# Fitting a minibinder to a DUF1905 domain-containing protein

The starting design is a 63-residue minibinder that rests its first and third helices, and two loops, against a DUF1905 domain-containing protein.

Target sequence: MKFSTTMFQTGNNTGIEVPESVVEALGAGKRPPVNVTVNGYAYRSTIAPMGGQYLIPFSSDKRKETGIGGGDAIEVELTLDTAPRTVEPPEDLAAALAAVPGAAEAFAALSPSRQKAHVTSIEGAKAQETRERRIAKTVAELTS

Starting binder: SFLSLDEVLDILEELKERGKKGESLEELEKEFREAIEESGFDPDELQFYFDVAIKEVRRFRAQ

Here is the predicted structure of the unmutated complex.
């Protein structure tokens, strides 16, 4: 599903308003998981109904990567995200999980939201020492 | 255990209705930030949803 719109802004936050007809055409309810492409920049997200609108967030990190901001004209493509919900661990986490018996299996058995929480925490570290400490914590929690 | 996105959005709808009934917007934001921390989702994206909801509450109160 493709459409053109203007980047929605409220306060310091930006997002995409999805036409109701597009949500209906996707046919996966009112909170469908989607693959989003905005002017060629691709990411995974979710449509959510909010105050009579259907919205997808466009975070500040994405604004920095793309240069797109509130009020800019955008070309949007949406497809249903039917891919498995497992989260791909970054290479250093994957290596640490592989080094400890049972850890990779334990990580894979977590719900997608639990997997994402660990990955988000690790990737949010600004210092390598902090990143390594968070990786060790994840592995320890899974094997304790 | 971490909250799913659906659970976080359901919490937000409840907070929005409490805001329309006059609860402090500062208290609602604090409670929602706790839900963000329990979810593991991108805080910036969840804050977007909260800001849209608060705009709706402020519009409601201004009528």
């Amino acid at each position: 599903m493709k459409f053109s719109t203007t980047m929605f802004q409220t306060g310091n936050n930006t997002g995409i308003e999805v036409p109701e007809s597009v949500v209906e055409a996707l046919g996966a309810g009112k909170r469908p998981p989607v693959n989003v492409t905005v002017n060629g920049y691709a990411y995974r997200s979710t449509i959510a109904p909010m105050g009579g609108q259907y919205l997808i967030p466009f975070s500040s990190d994405k604004r920095k990567e793309t240069g797109i901001g509130g009020g800019d004209a955008i070309e949007v493509e949406l497809t249903l995200d039917t891919a498995p919900r497992t989260v791909e661990p970054p290479e250093d986490l994957a290596a640490a999980l592989a080094a400890v018996p049972g850890a990779a299996e334990a990580f894979a058995a977590l719900s997608p939201s639990r997997q994402k929480a660990h990955v988000t925490s690790i990737e949010g570290a600004k210092a390598q020492e902090t990143r390594e400490r968070r990786i060790a914590k994840t592995v320890a929690e899974l094997t304790s | 255990s971490f909250l799913s996105l659906d659970e976080v959005l359901d919490i937000l709808e409840e907070l929005k209705e409490r805001g329309k009934k006059g609860e402090s917007l500062e208290e609602l934001e604090k409670e929602f930030r706790e839900a963000i921390e329990e979810s593991g989702f991108d805080p910036d994206e969840l804050q977007f949803y909260f800001d849209v909801a608060i705009k709706e509450v402020r519009r409601f109160r201004a009528q």

In the binder's first helix, Asp6 and Asp10 form salt bridges with target Arg31. Its third helix lays Phe48 and Tyr49 across the target's strands, while Phe2, in the N-terminal loop, meets a target helix.

Every structure here is computed, and every binding outcome is inferred from those models rather than measured. Each design mutates the template, meaning the best design so far.

## The N-terminal loop and the third helix

Q: What do F2I, in the N-terminal loop, and K16M, in the first helix, do together?

A: Predicted binding is much stronger, and this design becomes the template. Binder Ile2 keeps phenylalanine's backbone hydrogen bond to target Arg114 and its contact with Ala117, adding His118 and Ser121. Binder Met16 grazes target Met50 and Gly51, and binder Glu13 gains a salt bridge to target Arg31. Compact isoleucine may fit the target helix better, though either mutation could be responsible.

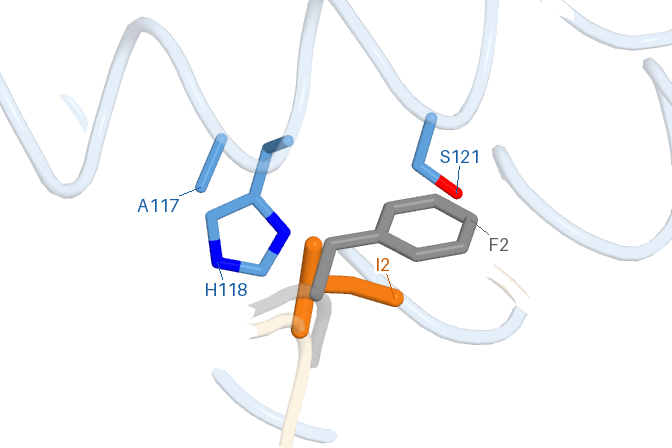
F2I beside target Ala117, His118 and Ser121, with the old side chain gray, the new one orange and target residues blue. The close-ups each come from a single predicted structure, whose polar contacts are dashed; the text counts only contacts that most of the models share.

Q: How do Q47A and Y49I fare in the third helix?

A: Predicted affinity rises, and both are carried forward. Binder Tyr49 lies against target Ala48 and Pro57, whereas isoleucine meets target Met50, Leu55 and Pro57, a nonpolar patch that plausibly suits it. Binder position 47 only brushes target Asn13 either way.

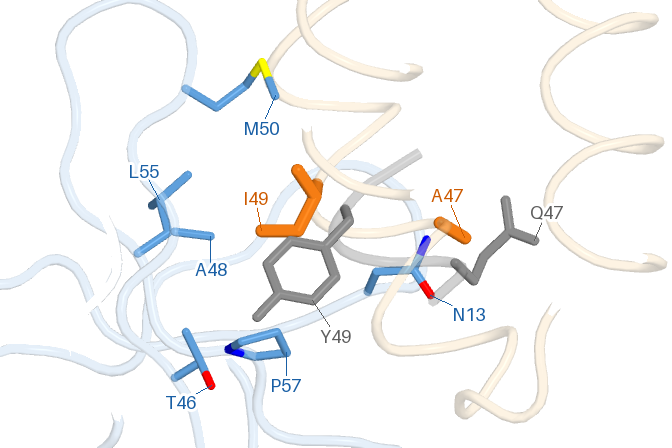
Y49I and Q47A with target Asn13, Ala48, Met50, Leu55 and Pro57.

Q: What about I2L with the third-helix mutation D51H?

A: The pair is computed to be highly unfavorable, so the template stands. Binder Leu2 keeps isoleucine's contacts. Binder His51 still touches target Thr10 but loses aspartate's hydrogen bond to Asn13. Histidine's bulk or leucine's different branching may matter, but the contacts hardly explain so large a drop.

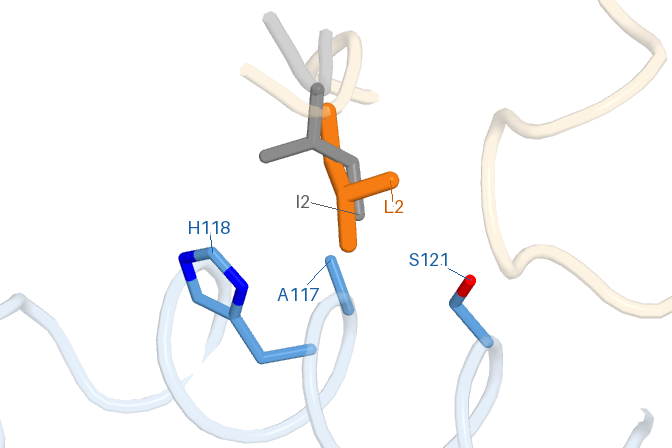
I2L near target Ala117, His118 and Ser121.

Q: What follows from E45D and A47Q, both in the third helix?

A: Predicted binding is about the same, and neither is kept. The shorter binder Asp45 stays on target Pro57 but loses the salt bridge to Lys62, while the restored binder Gln47 settles against target Asn13. Loss and gain may cancel.

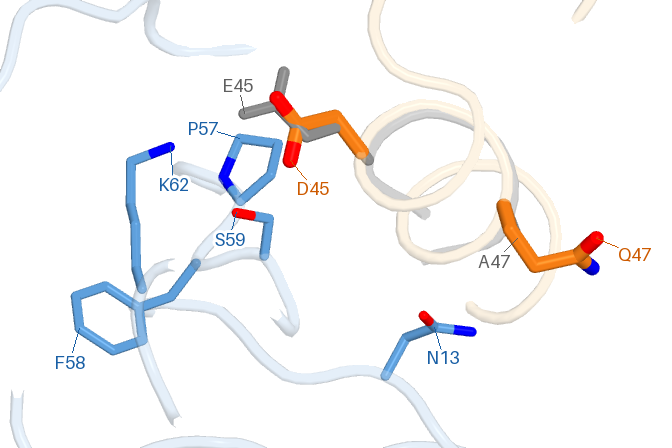
E45D and A47Q with target Asn13, Pro57 and Lys62.

## Nonpolar contacts and their polar edges

Q: Suppose the first helix takes L9K and a loop takes F41N?

A: Predicted affinity falls steeply. In the template, Leu9 rests on target Arg31 and Ala48, and binder Phe41 on target Ala117 and Thr120. The new design cannot be placed reliably, so its contacts are unknown. Losing two hydrophobic side chains, and putting a positive charge near an arginine, are plausible costs.

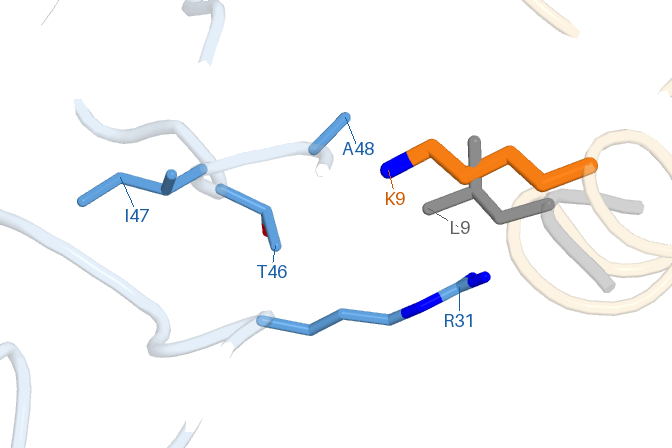
L9K with target Arg31, Thr46 and Ala48.

Q: What happens with S4L in the N-terminal loop and F48L in the third helix?

A: Together they are predicted to be very harmful. Binder Phe48 spreads over target Phe8, Thr10, Asn13, Thr14, Gly15, Leu55 and Pro57; leucine misses Thr10, Gly15 and Pro57. Binder Leu4 keeps serine's contact with target Ser113, but the binder shifts and its Ile2 loses its hold. The strands may need a broad ring, although F48L is not tested alone.

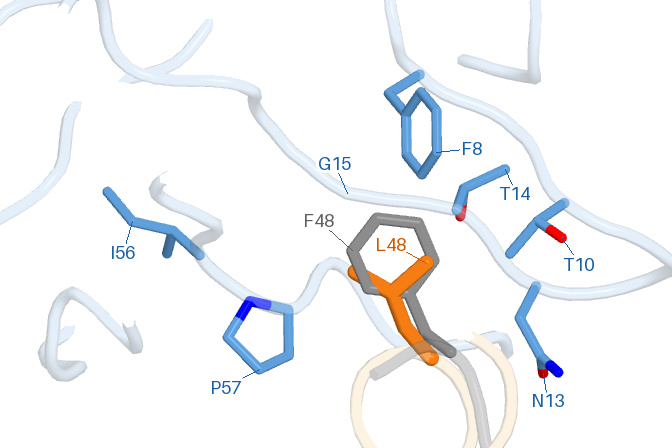
F48L with target Phe8, Thr10, Asn13, Gly15 and Pro57.

Q: I2V and the first-helix mutation E13D each remove one carbon; what is the effect?

A: Predicted binding is far weaker. Binder Val2 retains target Ala117 but loses His118 and the backbone bond to Arg114. Binder Asp13 still pairs with target Arg31 but gives up Lys30 and Met50. Reach may matter at either position.

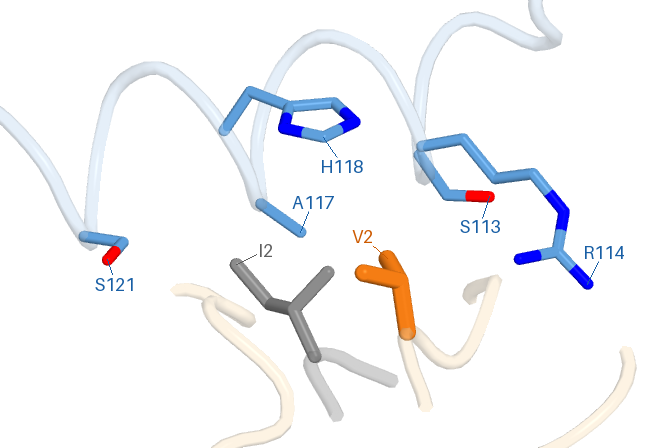
I2V near target Arg114, Ala117 and His118.

Q: And I2Q with K55L, in the third helix?

A: This design is computed to be unfavorable. Binder Leu55 meets target Thr10, where lysine only grazes Phe8. However, binder Gln2 makes no lasting contact, and binder Phe41 leaves target Ala117. A polar amide seems a poor substitute for isoleucine.

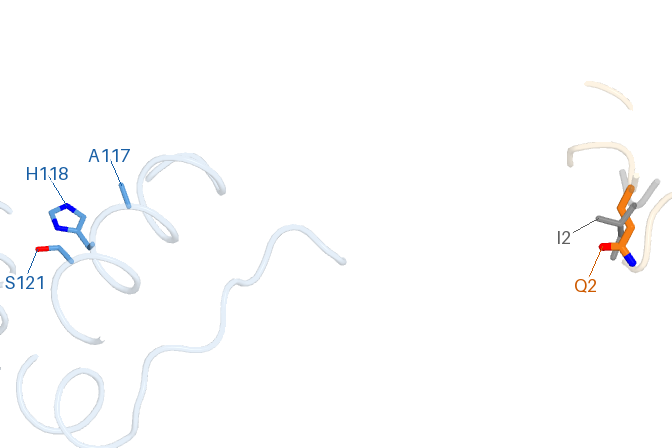
I2Q with target Ala117, His118 and Ser121.

Q: What comes of S4T and D51S, two small hydroxyl side chains?

A: Predicted binding is stronger, giving a new template. Binder Thr4 adds target Arg114 to serine's contact with Ser113, perhaps through its extra methyl group, and binder Ile2 gains a backbone hydrogen bond to target Glu141. Binder Ser51 keeps target Thr10 and drops the bond to Asn13, which now bonds with binder Asp44. That bond from position 51 therefore looks dispensable.

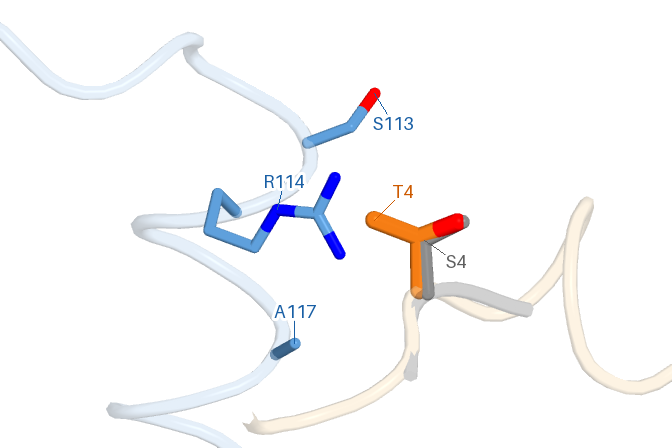
S4T beside target Ser113, Arg114 and Ala117.

Q: How does the template respond to L12I in the first helix and I49F in the third?

A: Predicted affinity holds about level, and the template stays. Binder Ile12 sits more firmly on target Met50 than leucine does. Binder Phe49 keeps target Ala48, Met50 and Pro57 but loses Leu55. This patch appears to accept more than one hydrophobic shape.

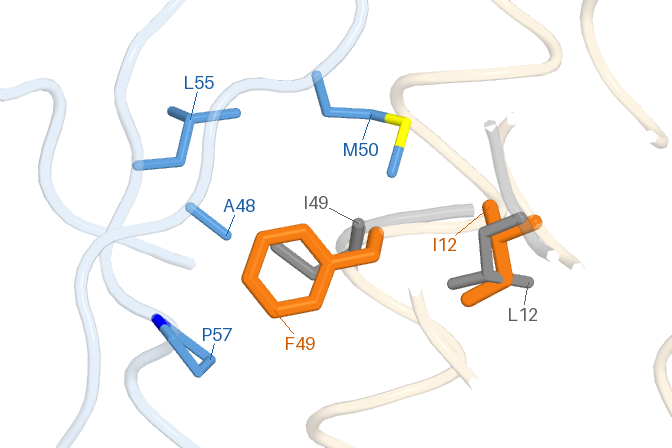
I49F and L12I with target Ala48, Met50, Leu55 and Pro57.

## The target's helices and the binder's charges

Q: What if I2Y is paired with E45I?

A: Predicted affinity falls sharply. Binder Tyr2 reaches target Ser121, Arg134 and Lys137 but forfeits the backbone bonds to Arg114 and Glu141. Binder Ile45 keeps target Pro57 but cannot form a salt bridge with Lys62. The new contacts apparently do not repay these losses.

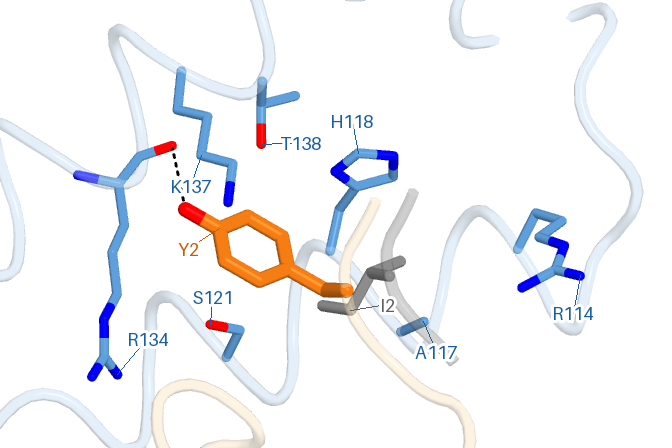
I2Y with target Arg114, His118, Arg134 and Lys137.

Q: Where does I2M with E45D lead?

A: The combination is predicted to be very harmful. Binder Met2 keeps the backbone bond to target Arg114 and adds Ser121, but loses Glu141. Binder Asp45 again misses target Lys62. Since E45D is tolerated alongside A47Q on an earlier template, its cost may depend on context.

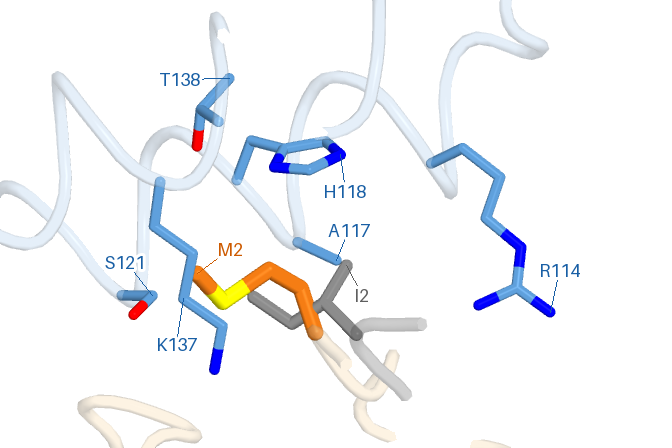
I2M near target Arg114, Ala117, His118 and Ser121.

Q: And I2M with E45H?

A: Predicted binding is much weaker than the template's. No trustworthy placement emerges, so the new contacts cannot be read. Histidine lacks the negative charge that binder Glu45 offers target Lys62, which may contribute.

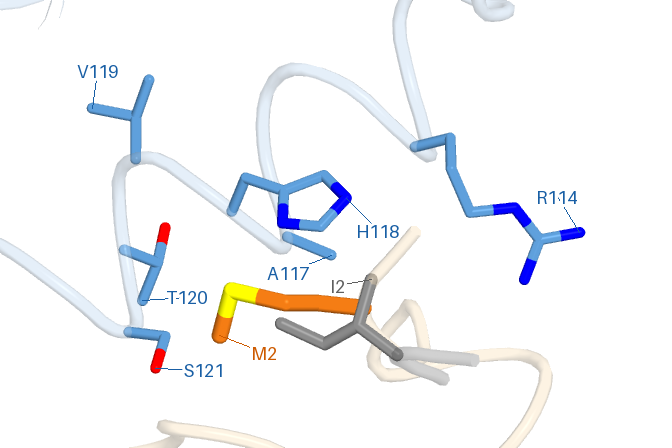
I2M overlaid on the template's pose, with target Arg114, Ala117 and His118.

Q: What do K21R in the first helix and K55E in the third do?

A: They are predicted to be harmless but bring no clear gain, and are not kept. Binder position 21 has no stable target partner either way, and position 55 trades a glancing touch on target Phe8 for one on Thr10. Such marginal contact may explain why reversing a charge matters little.

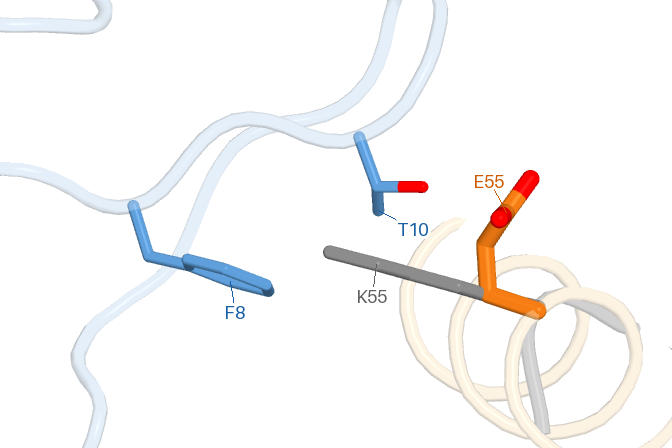
K55E near target Phe8 and Thr10.

Q: How about T4F with E13K?

A: This pair is computed to be strongly unfavorable. Binder Lys13 loses glutamate's salt bridge to target Arg31 and its contact with Met50. Binder Phe4 keeps target Ser113 but not Arg114, and the binder shifts, breaking the backbone bond from its Ile2 to that arginine. Charge repulsion, bulk in the loop, or both could be responsible.

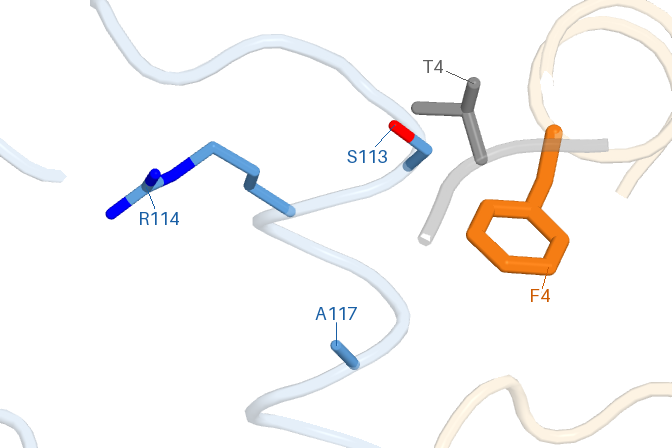
T4F with target Ser113, Arg114 and Ala117.

Q: What happens when I2M accompanies the third-helix mutation D44E?

A: Predicted affinity is essentially unchanged, so the template remains. Binder Met2 again gains target Ser121 and loses Glu141. Binder Glu44 keeps target Ser59 and Ser60 but loses Asn13. Methionine can thus be tolerated, suggesting that the earlier I2M losses involve the accompanying changes to binder Glu45.

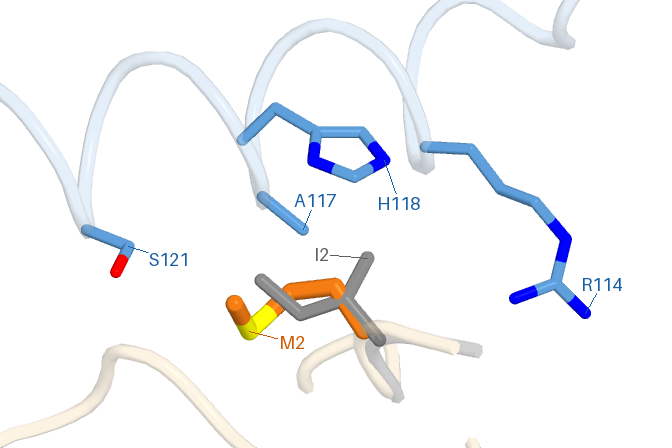
I2M beside target Arg114, Ala117, His118 and Ser121.

## The interface as a whole

The best design carries F2I, S4T, K16M, Q47A, Y49I and D51S. Its interface is confidently modelled, and its predicted binding is far stronger than the starting design's.

Final binder: SILTLDEVLDILEELMERGKKGESLEELEKEFREAIEESGFDPDELAFIFSVAIKEVRRFRAQ

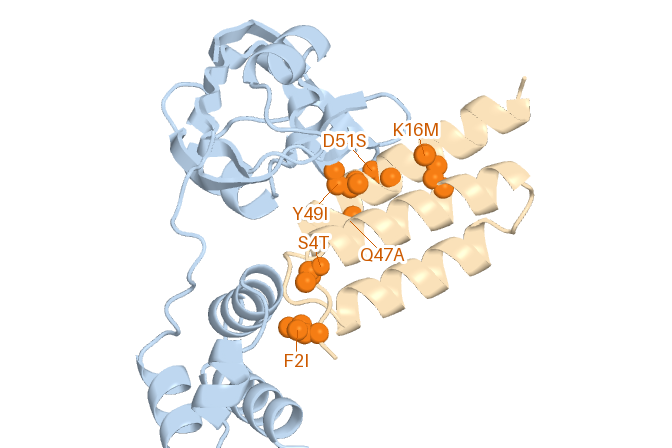
The final complex, with the target pale blue, the binder pale orange and side chains that differ from the start as orange spheres.

Because the mutations come in pairs, preferences at single positions are inferences. Over the target's strands, the predictions favor a broad aromatic ring at binder position 48 and a hydrophobic residue at 49, with binder Leu9 and Met16 also making nonpolar contacts. Against the target's helices, they favor binder Phe41, a small residue such as threonine at 4, and isoleucine at 2 with its backbone bond to target Arg114.

They also favor acids facing the target's positive charges: binder Asp6, Asp10 and Glu13 toward target Arg31, and binder Glu45 toward target Lys62. They argue against lysine at binder positions 9 or 13, bulky residues at 4, a smaller side chain at 48, a shorter or polar one at 2, and removing the acid at 45.